# Shaping an antibody against a ferredoxin subunit

The target is the non-heme iron oxygenase ferredoxin subunit from an Actinomycetota bacterium, possibly one domain of it.

Target sequence: MTLQDVYRLGDLVDGQAVRVVVGAQPIALVLTDGELFAVDDRCSHADVSLSEGEVEGCLIECWLHGSQFDLRTGQPTCLPANAPVATFSVAVSGEGPDARILIDV

Starting antibody Fv, with VH and VL each numbered sequentially: VH: EVQLLESGPGLVKPSQTLSLTCTVSGGSISDSDYGWSWIRQHPGKGLEWIGYIGRGFKLYYNPSLKSRVAMSVDTSKNQFSLTLSSVTAADTAVYYCARLNYEEIAFDIWGQGTLVTVSS VL: DIQMTQSPSSLSASVGDRVTIACRASQSIISSLNWYQQKPGKAPKLLIYAASNLQSGVPSRFSGSGSGTDFTLTISSVRPEDFATYFCQQIWTIPTTFGQGTKVDIK

The two are predicted to dock like this:
Amino acid sequence: MTLQDVYRLGDLVDGQAVRVVVGAQPIALVLTDGELFAVDDRCSHADVSLSEGEVEGCLIECWLHGSQFDLRTGQPTCLPANAPVATFSVAVSGEGPDARILIDV
Amino acid sequence: EVQLLESGPGLVKPSQTLSLTCTVSGGSISDSDYGWSWIRQHPGKGLEWIGYIGRGFKLYYNPSLKSRVAMSVDTSKNQFSLTLSSVTAADTAVYYCARLNYEEIAFDIWGQGTLVTVSS
Amino acid sequence: DIQMTQSPSSLSASVGDRVTIACRASQSIISSLNWYQQKPGKAPKLLIYAASNLQSGVPSRFSGSGSGTDFTLTISSVRPEDFATYFCQQIWTIPTTFGQGTKVDIK
């Protein structure tokens, strides 16, 4: 287990997802309703970037075929996706907007 | 056999709005296995994606065109449409409609294309 | 935007030659890459999806390989009907983008 510094907290906007890459692993990093989540950026149905999708509450939607995933669990909530995406633990180091977001990959 | 056919004026004057319609036959535009797109090709150049109508008829536009483009769906006519406002000579291209297959994540059926020339 | 660069821009081949076309993405697209064939005056036709999967009805002499940023379309033994322009496309992110094309001329 290795925490990786991936993003500055102050650069992340509530309701948006960003793509960060740790090694070969693309990760959708999401701030929504004051909470941070990290999931595999690859939709489980196909290699389409989830961070391009719409965030609503704790749900993220694939932009291409509309599958939705629960950010807390990675579980799909509607078709065509029928398999979960991986989730990753997120931590914050420091205070204020210069705090760093760390991901355990 | 699903087929797509573009229709609309082939000549548009600068500063006017280009309007095109794609008619889907042999299948339903409401089929949840597919999405619908407009793609254009300038003479002697590559392909440029314009936008996409996804599941639930959600609209996605190429950011480079977003301020000028609008798309719509008419399920009763089994058609989807494109408008592009404030056209210039740079918008002269062959315009294709295309179907996205969600299983492949690729454009598996294309219309024949229609040339739109922007000229005085 | 992810830029897709094809090489070469054009080539000539004799019937029976092995043809290789490269496509490079400006950043990783995993395996979300498609190949299309376009004959003069016609719409593009899907050949390969997800980097390496052959579309139904496409001859087995066509194959695709690669992942990440570097991809290849191969025609194992070129036939006269393969005269066309070939495009790669990434569909990993918005906007989906195409390579500039590779024109294949048959001698």
């Amino acid at each position: 287990m290795t925490l990786q510094d991936v993003y500055r907290l102050g650069d992340l906007v509530d309701g948006q997802a960003v793509r960060v890459v740790v090694g070969a692993q693309p990760i959708a990093l999401v701030l929504t309703d004051g909470e941070l989540f990290a999931v595999d950026d690859r939709c489980s149905h196909a290699d389409v970037s989830l961070s391009e999708g719409e965030v609503e509450g704790c749900l993220i939607e694939c932009w291409l075929h509309g599958s939705q995933f629960d950010l807390r669990t990675g579980q799909p909530t509607c078709l065509p996706a029928n398999a979960p995406v991986a989730t990753f633990s997120v931590a914050v180091s420091g205070e204020g907007p210069d705090a760093r977001i760390l991901i355990d990959v | 056999e699903v087929q797509l056919l573009e229709s609309g004026p082939g000549l548009v004057k600068p500063s006017q709005t280009l309007s095109l319609t794609c008619t889907v036959s042999g299948g339903s535009i409401s089929d949840s296995d597919y999405g619908w797109s407009w793609i254009r090709q300038h003479p002697g150049k590559g392909l440029e994606w314009i936008g996409y109508i996804g599941r639930g008829f959600k609209l996605y536009y190429n950011p480079s065109l977003k301020s000028r483009v609008a798309m719509s769906v008419d399920t009763s006519k089994n058609q989807f449409s494109l408008t592009l406002s404030s056209v210039t000579a740079a918008d002269t291209a062959v315009y294709y409609c295309a179907r996205l297959n969600y299983e492949e994540i690729a454009f598996d059926i294309w219309g024949q294309g229609t040339l739109v020339t922007v000229s005085s | 935007d992810i830029q897709m660069t094809q090489s070469p821009s054009s080539l000539s081949a004799s019937v029976g030659d092995r043809v290789t076309i490269a496509c490079r993405a400006s950043q990783s697209i995993i395996s979300s890459l498609n190949w299309y064939q376009q004959k003069p005056g016609k719409a593009p036709k899907l050949l390969i999806y997800a980097a390496s999967n052959l579309q139904s009805g496409v001859p087995s002499r066509f194959s695709g390989s690669g992942s990440g940023t570097d991809f290849t379309l191969t025609i194992s033994s070129v036939r006269p009907e393969d005269f066309a322009t070939y495009f790669c496309q990434q569909i990993w992110t918005i906007p989906t983008t195409f390579g500039q094309g590779t024109k294949v001329d048959i001698k």

Every structure and binding outcome here is a computed prediction; none has been measured.

## The VL loops and their partners

What happens with VH Leu100Asn + VL Ser31Asp + VL Ile94Tyr? The leucine rests against target Leu64, the serine grazes target Asp47, and the isoleucine meets target Glu52 and Trp63.

Result: The candidate ranks far worse than the start, which remains the working design. No reliable pose emerges, so contacts cannot explain the drop.

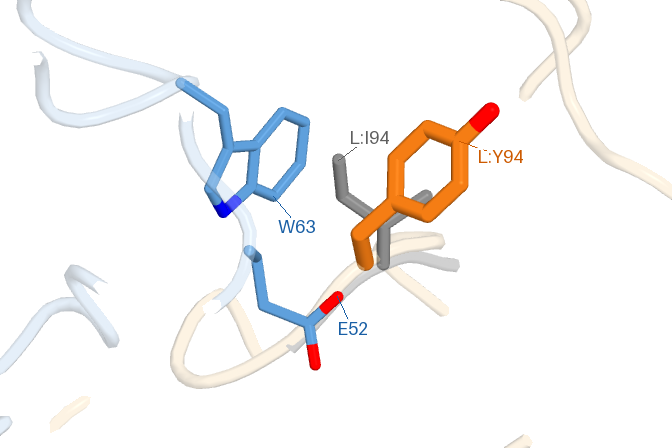
VL Ile94Tyr beside target Glu52 and Trp63, with the old side chain gray, the new one orange and target residues blue. Only one of the repeated predictions is pictured each time, with dashes for its possible hydrogen bonds; some don't hold up in repeat predictions, and the text doesn't count them.

VL Thr93, in CDR-L3, lies against target Glu52. What does VL Thr93Glu do?

Result: The predicted effect is negative. The glutamate forms a salt bridge with target Arg19 but sits close to the like-charged Glu52. Repulsion probably outweighs the new attraction.

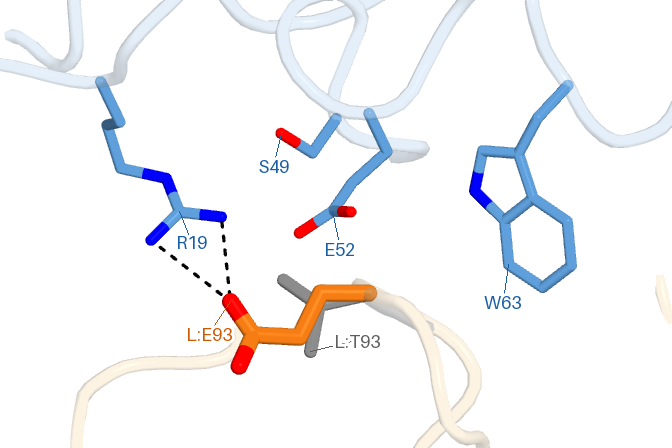
VL Thr93Glu with target Arg19, Ser49, Glu52 and Trp63.

In CDR-L1, VL Ile30 touches target Arg42 and Asp47. How does VL Ile30Phe fare?

Result: It scores far above the start and becomes the working design. The ring keeps those contacts and also reaches target Pro26, while elsewhere VH Trp49 settles against target Trp63. A broad, flat side chain probably covers the proline and arginine better than a shorter, branched one.

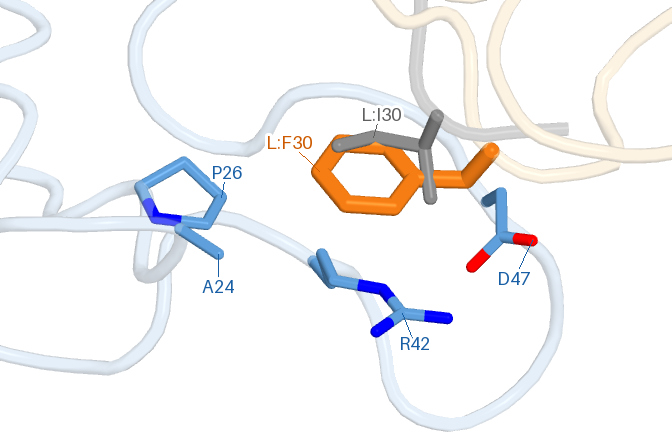
VL Ile30Phe with target Ala24, Pro26, Arg42 and Asp47.

What follows from VH Arg55Ile + VL Ser31Val + VL Ile94Tyr? The arginine hydrogen-bonds to the target backbone at His65, Gly66 and Leu79. The serine's backbone bonds to target Asp47, and the isoleucine's to target Glu52, with its side chain near target Trp63.

Result: This candidate ranks far worse and cannot be placed on the target with confidence. An isoleucine side chain cannot supply arginine's hydrogen bonds, but VL Ile94Tyr, shared with the first candidate, is also a suspect.

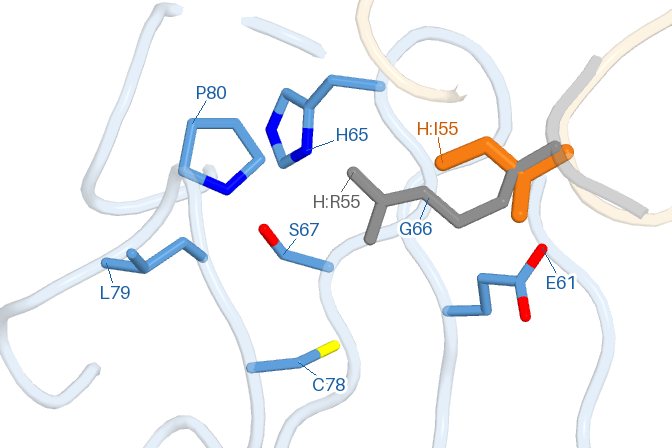
VH Arg55Ile laid onto the earlier design's pose, near target His65, Gly66 and Leu79.

And VL Phe30Tyr + VL Ser32Tyr + VL Trp92Gln? The phenylalanine covers target Pro26, Arg42 and Asp47, and the serine bonds to the backbone of that aspartate. The tryptophan spreads across target Pro26, Asp41, Arg42 and Asp47 through Ser49.

Result: The predicted effect is strongly negative, with no dependable pose to inspect. Losing the broad tryptophan ring is a plausible cause, though either tyrosine could contribute.

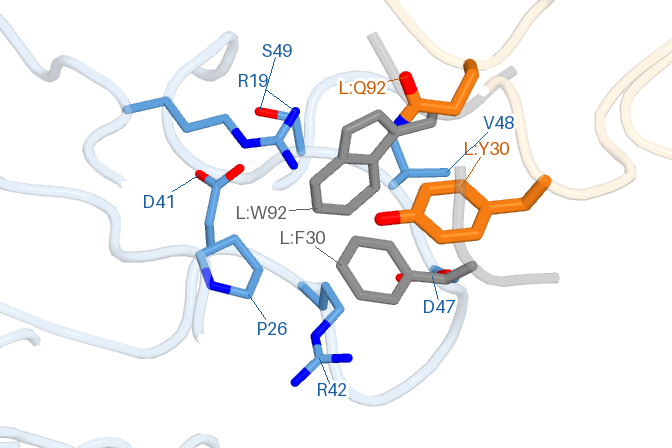
VL Trp92Gln + VL Phe30Tyr with target Pro26, Arg42, Asp47 and Ser49.

## Around target Trp63, Leu64 and His65

VH Gly54, in CDR-H2, makes no lasting contact with the target. What does adding a side chain through VH Gly54Leu bring?

Result: The candidate scores far below the working design. The leucine reaches target Trp63, but VH Trp49 loses that residue, and VH Tyr52 loses both its packing and its hydrogen bond with target Leu64. In this setting, the added bulk seems to displace useful neighbours.

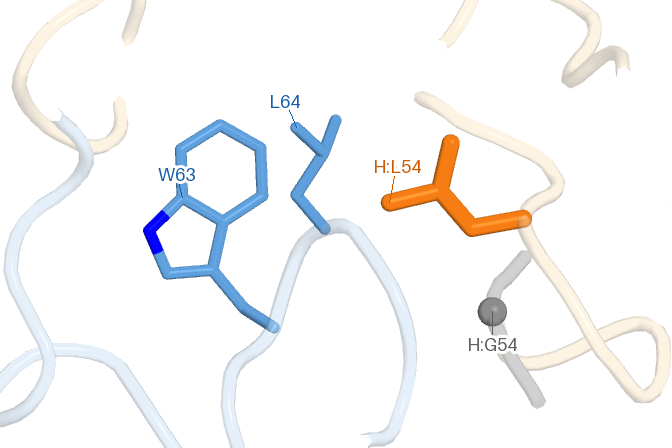
VH Gly54Leu with target Trp63 and Leu64.

In CDR-H3, VH Tyr102 leans on target Leu64 and His65, and its backbone bonds to target His45. How does VH Tyr102Leu compare?

Result: It ranks worse. The leucine retains only target His65, and the backbone of VH Glu103 also loses its bond to target His45. The smaller side chain probably gives up support that nothing in this version of the loop replaces.

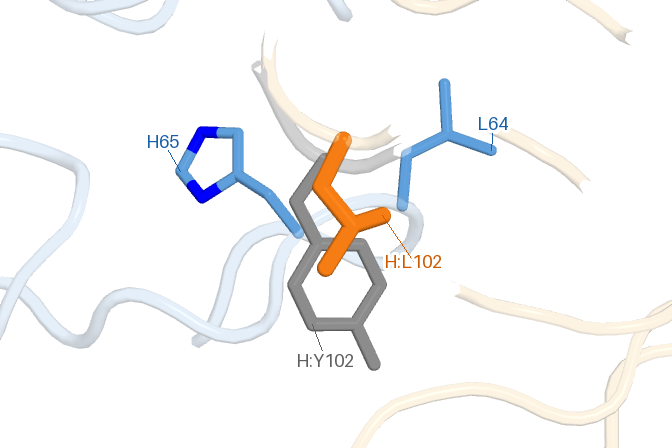
VH Tyr102Leu with target Leu64 and His65.

Where does VH Gly35Ala + VH Tyr60Lys + VH Tyr102Val land? The glycine has no regular target partner, VH Tyr60 lies against target Trp63, and VH Tyr102 covers target Leu64 and His65.

Result: It scores far below the working design. The lysine keeps target Trp63, adding a salt bridge to target Glu54 and a bond to the backbone of Glu52. The alanine skims target Leu64, while the valine holds only His65. New polar contacts apparently fail to offset the loss of the rings, though no substitution is isolated.

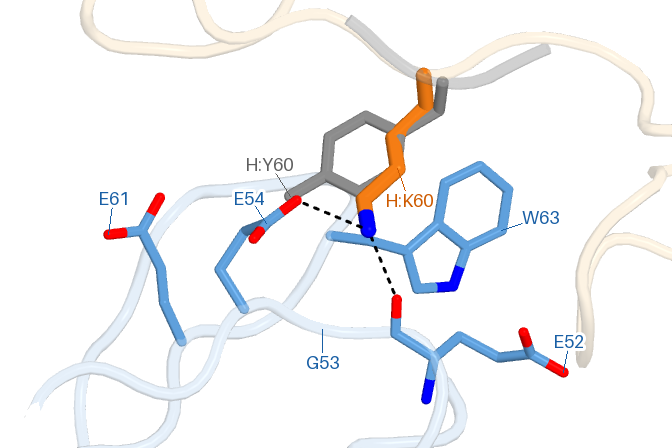
VH Tyr60Lys with target Glu52, Glu54, Glu61 and Trp63.

## The patch at target Pro26 and Arg42

VL Phe30 spans target Pro26, Arg42 and Asp47. What if it becomes small and polar, as in VL Phe30Ser?

Result: The candidate ranks far worse. Serine hydrogen-bonds to target Asp47, but the ring's packing disappears. This supports the inference that the patch rewards surface coverage more than a hydrogen bond, which water could also provide.

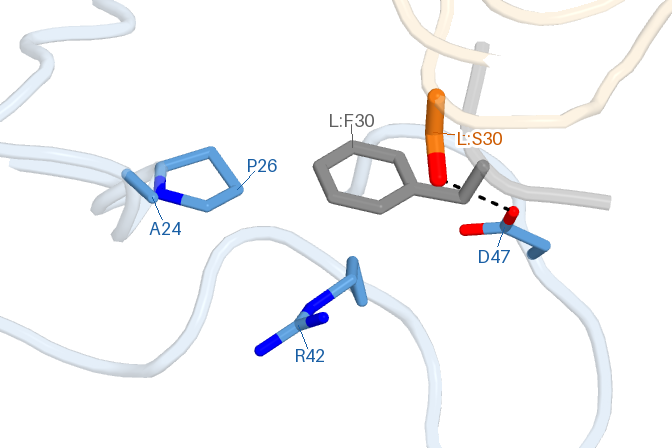
VL Phe30Ser with target Ala24, Pro26, Arg42 and Asp47.

What about VH Tyr60Arg + VL Phe30Leu + VL Ile91Thr? Besides the phenylalanine over that patch, this replaces a tyrosine against target Trp63 and an isoleucine against target Leu64.

Result: The predicted effect is large and negative. The leucine keeps only target Arg42. The arginine merely brushes target Trp63 and nearby glutamates, and the threonine makes only faint contacts, none with target Leu64. Thinner packing at all the altered sites is the likely cost.

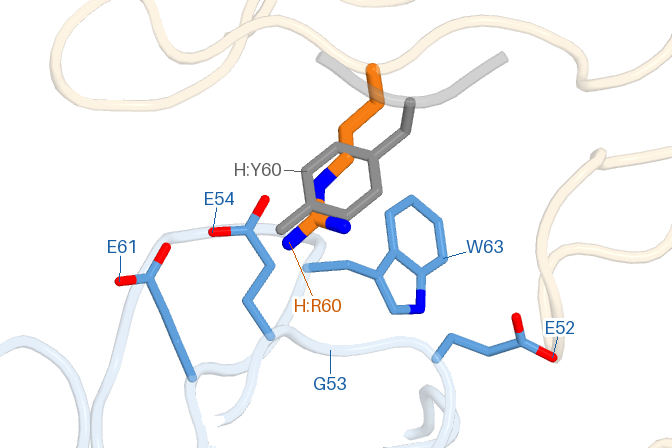
VH Tyr60Arg with target Glu52, Glu54, Glu61 and Trp63.

## The VH loops and neighbouring VL residues

How does VH Arg55Tyr + VH Tyr60His + VH Leu100Glu rank? The arginine bonds to the target backbone around His65, the tyrosine touches target Trp63, and the leucine meets target Leu64.

Result: It ranks far worse. The new tyrosine lies against target His65 and Gly66 without the arginine's hydrogen bonds, although the histidine gains one to the backbone of target Trp63. The glutamate puts a charge against the nonpolar target Leu64. Both that mismatch and the lost bonds may matter.

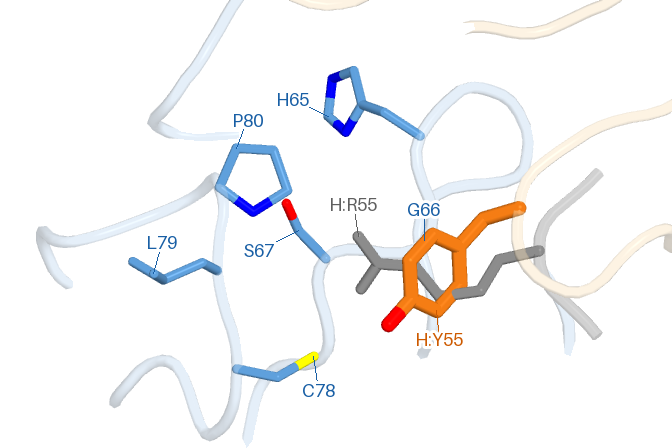
VH Arg55Tyr with target His65, Gly66, Leu79 and Pro80.

What is the effect of VH Leu100Arg + VH Ile105Glu + VL Ile94Val? The leucine contacts target Leu64, VH Ile105 nestles among target His45, Ala46, Val48, Leu64 and His65, and VL Ile94 meets target Glu52 and Trp63.

Result: The candidate scores below the working design. The arginine bonds to target His65 and the glutamate to target His45, while the valine preserves the old contacts. Reduced packing at VH position 105 and lost backbone bonds from CDR-H3 to target His45 may outweigh the gains.

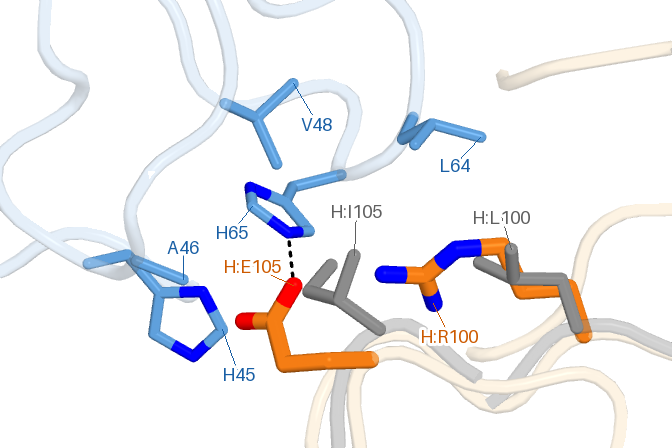
VH Ile105Glu + VH Leu100Arg with target His45, Ala46, Leu64 and His65.

What comes of VH Arg55Met + VH Tyr60Arg + VH Tyr102Phe? The original arginine bonds to the target backbone, VH Tyr60 rests on target Trp63, and VH Tyr102 on target Leu64 and His65.

Result: The predicted effect is strongly negative. The new arginine and phenylalanine keep their predecessors' packing partners, and the methionine touches target His65, Gly66 and Pro80 without hydrogen bonding. This again suggests that the backbone here wants a hydrogen-bond donor, although VH Arg55 is not changed alone.

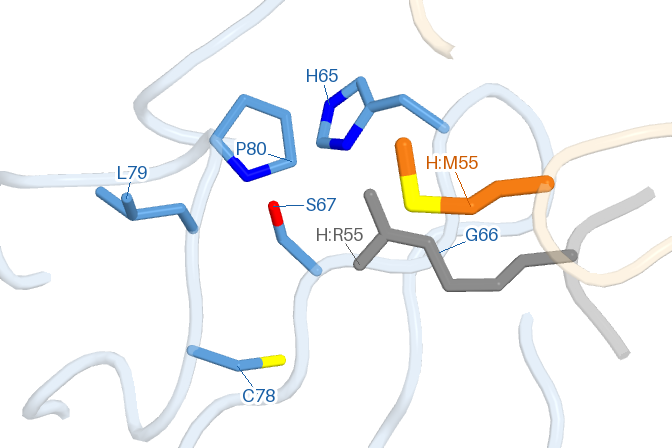
VH Arg55Met with target His65, Gly66, Leu79 and Pro80.

How about VH Lys58Tyr + VH Ile105Leu + VL Ser31Lys? VH Lys58 forms salt bridges with target Glu54 and Glu61, the isoleucine sits between the target's His45 and His65 loops, and the serine's backbone bonds to target Asp47.

Result: This combination ranks worse. The tyrosine touches target Glu61 and bonds to target Glu56, but the salt bridges are gone. The leucine loses target Val48, while the new lysine keeps the backbone bond. Lost charge pairing is one likely contributor.

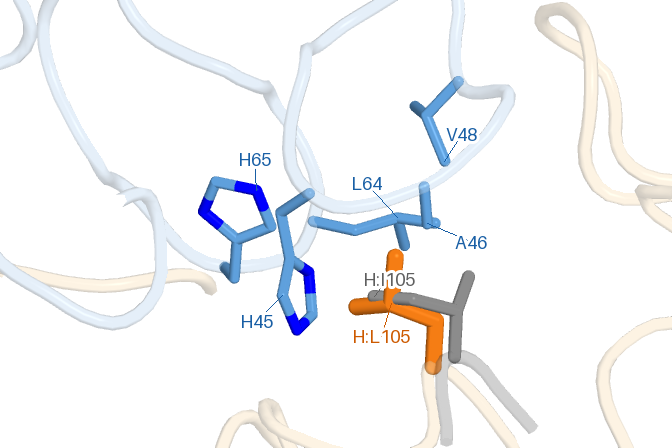
VH Ile105Leu with target His45, Ala46, Val48, Leu64 and His65.

What does VH Leu100Met + VL Ile29Thr + VL Ile91Val do? VH Leu100 and VL Ile91 both press against target Leu64, while VL Ile29 only grazes target Asp47.

Result: It scores below the working design. Methionine and valine scarcely reach target Leu64, and the threonine stays marginal. A looser fit around the target leucine probably contributes.

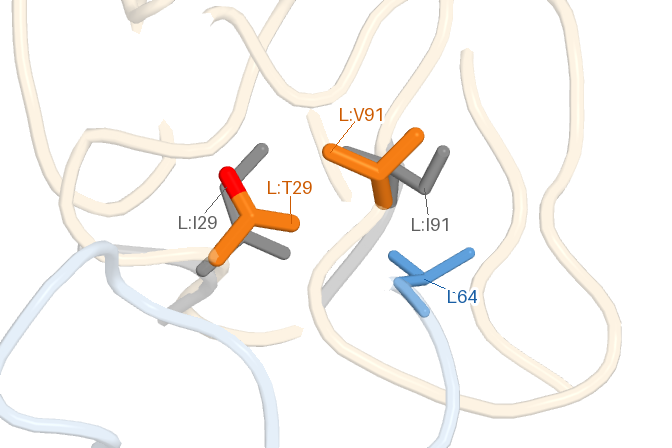
VL Ile91Val + VL Ile29Thr with target Leu64.

Where does VH Tyr102Leu + VH Ile105Asp + VL Ile29Val stand? The tyrosine and VH Ile105 share target Leu64 and His65, with the isoleucine also reaching target His45, Ala46 and Val48. VL Ile29 lightly brushes target Asp47.

Result: The candidate ranks better and becomes the working design, with all three substitutions carried forward. VH Leu102 and VH Asp105 both touch target Leu64 and hydrogen-bond to target His65, the leucine through its backbone. VL Ile91 gains target Trp63, while VL Val29 has no persistent contact. Since VH Tyr102Leu alone ranks worse, its companions make the difference, perhaps by letting CDR-H3 settle around target His65.

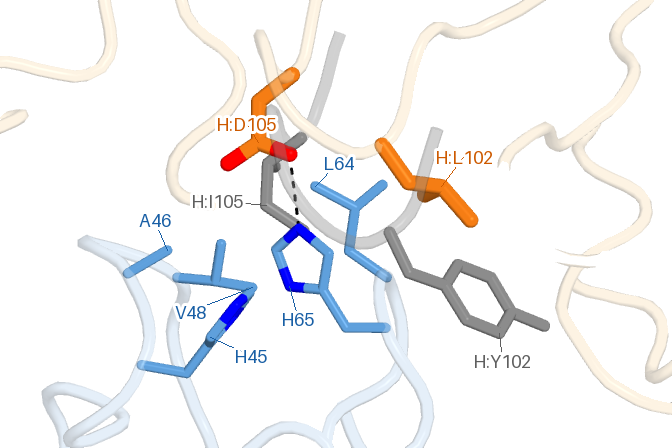
VH Ile105Asp + VH Tyr102Leu with target His45, Val48, Leu64 and His65.

What happens with VH Tyr52Phe + VH Tyr60Ser + VL Ile91Leu? All the old residues touch target Trp63. VH Tyr52 and VL Ile91 also meet target Leu64, and that tyrosine bonds to its backbone.

Result: The predicted effect is negative. The phenylalanine keeps the packing but lacks the hydrogen bond, the serine hardly reaches target Trp63, and the leucine retains only target Leu64. Leaving the target tryptophan less covered is a plausible reason.

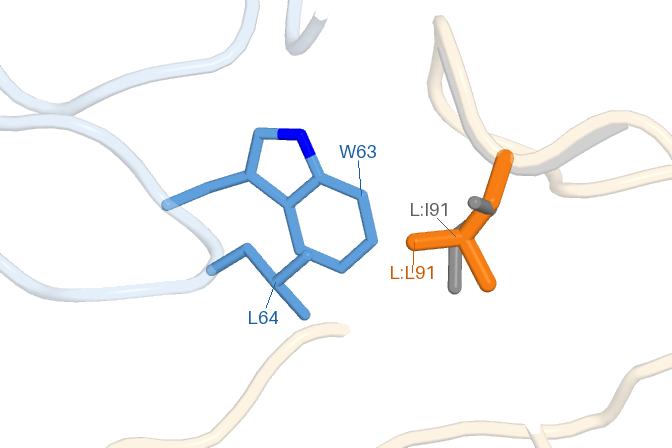
VL Ile91Leu with target Trp63 and Leu64.

How does VH Gly54Leu + VH Phe57Asp + VL Pro95Lys fare? None of the old residues touches the target consistently.

Result: It scores above the working design and replaces it. The leucine lies against target Trp63 and Leu64, the aspartate makes no steady contact, and the lysine skims target Glu52. VH Tyr52 and VH Leu100 lose target Leu64, but VH Arg55 gains a salt bridge with target Glu61 and bonds to the target backbone at Trp63 and Leu64. That rearrangement may explain why VH Gly54Leu, so costly alone, is acceptable here. Both its companions and the working design differ from before, so the credit cannot be assigned.

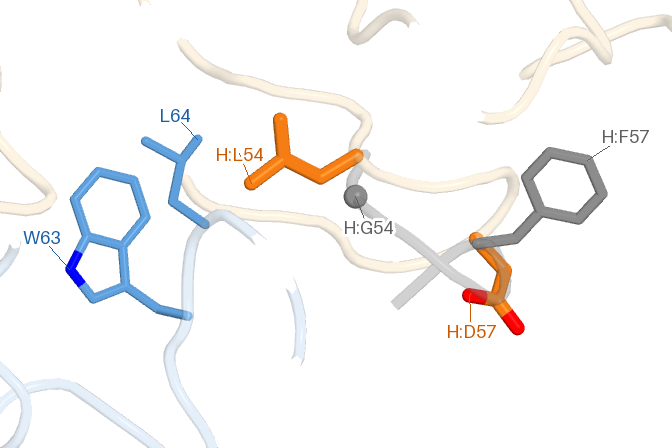
VH Gly54Leu + VH Phe57Asp with target Trp63 and Leu64.

## The whole interface

The best design carries VH Gly54Leu + VH Phe57Asp + VH Tyr102Leu + VH Ile105Asp + VL Ile29Val + VL Ile30Phe + VL Pro95Lys. It ranks far better than the start, and its interface is predicted with confidence.

Final sequence: VH: EVQLLESGPGLVKPSQTLSLTCTVSGGSISDSDYGWSWIRQHPGKGLEWIGYILRGDKLYYNPSLKSRVAMSVDTSKNQFSLTLSSVTAADTAVYYCARLNLEEDAFDIWGQGTLVTVSS VL: DIQMTQSPSSLSASVGDRVTIACRASQSVFSSLNWYQQKPGKAPKLLIYAASNLQSGVPSRFSGSGSGTDFTLTISSVRPEDFATYFCQQIWTIKTTFGQGTKVDIK

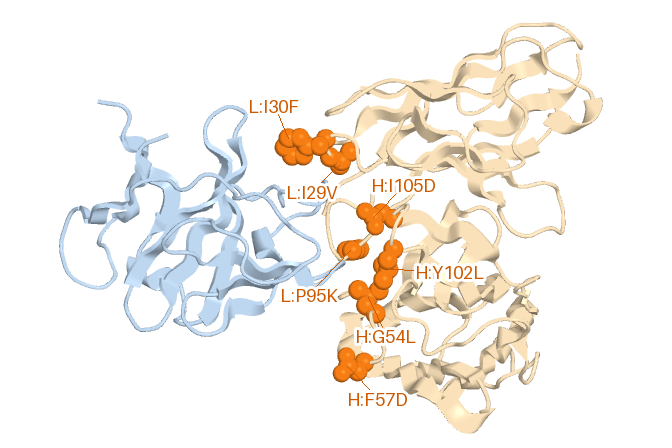
The whole final complex, with the target pale blue, the binder pale orange and side chains that differ from the start as orange spheres.

What does this target want from a binder? Over target Pro26, Arg42 and the Asp47 loop, the predictions favor broad aromatic side chains. VL Phe30 has the clearest support, from single substitutions, and VL Trp92 covers the adjoining surface. VL Ser31 and VL Ser32 add hydrogen bonds to target Asp47.

Around target Trp63 and Leu64, they favor close aromatic and aliphatic packing, supplied by VH Tyr52, VH Leu54, VH Tyr60, VH Leu102 and VL Ile94. Polar residues suit the places with a matching partner: VH Arg55 for the target backbone and Glu61, VH Lys58 for target Glu54, and VH Asp105 for target His65.

The predictions disfavor a small polar residue at VL position 30 and an acid at VL position 93, beside target Glu52. With less certainty, because the substitutions come in groups, they also disfavor replacing VH Arg55, VH Tyr60, VH Leu100, VL Ile91 or VL Trp92, or putting tyrosine at VL position 94. The leucines at VH positions 54 and 102 are favored only in combination with other substitutions, so neither should be borrowed alone.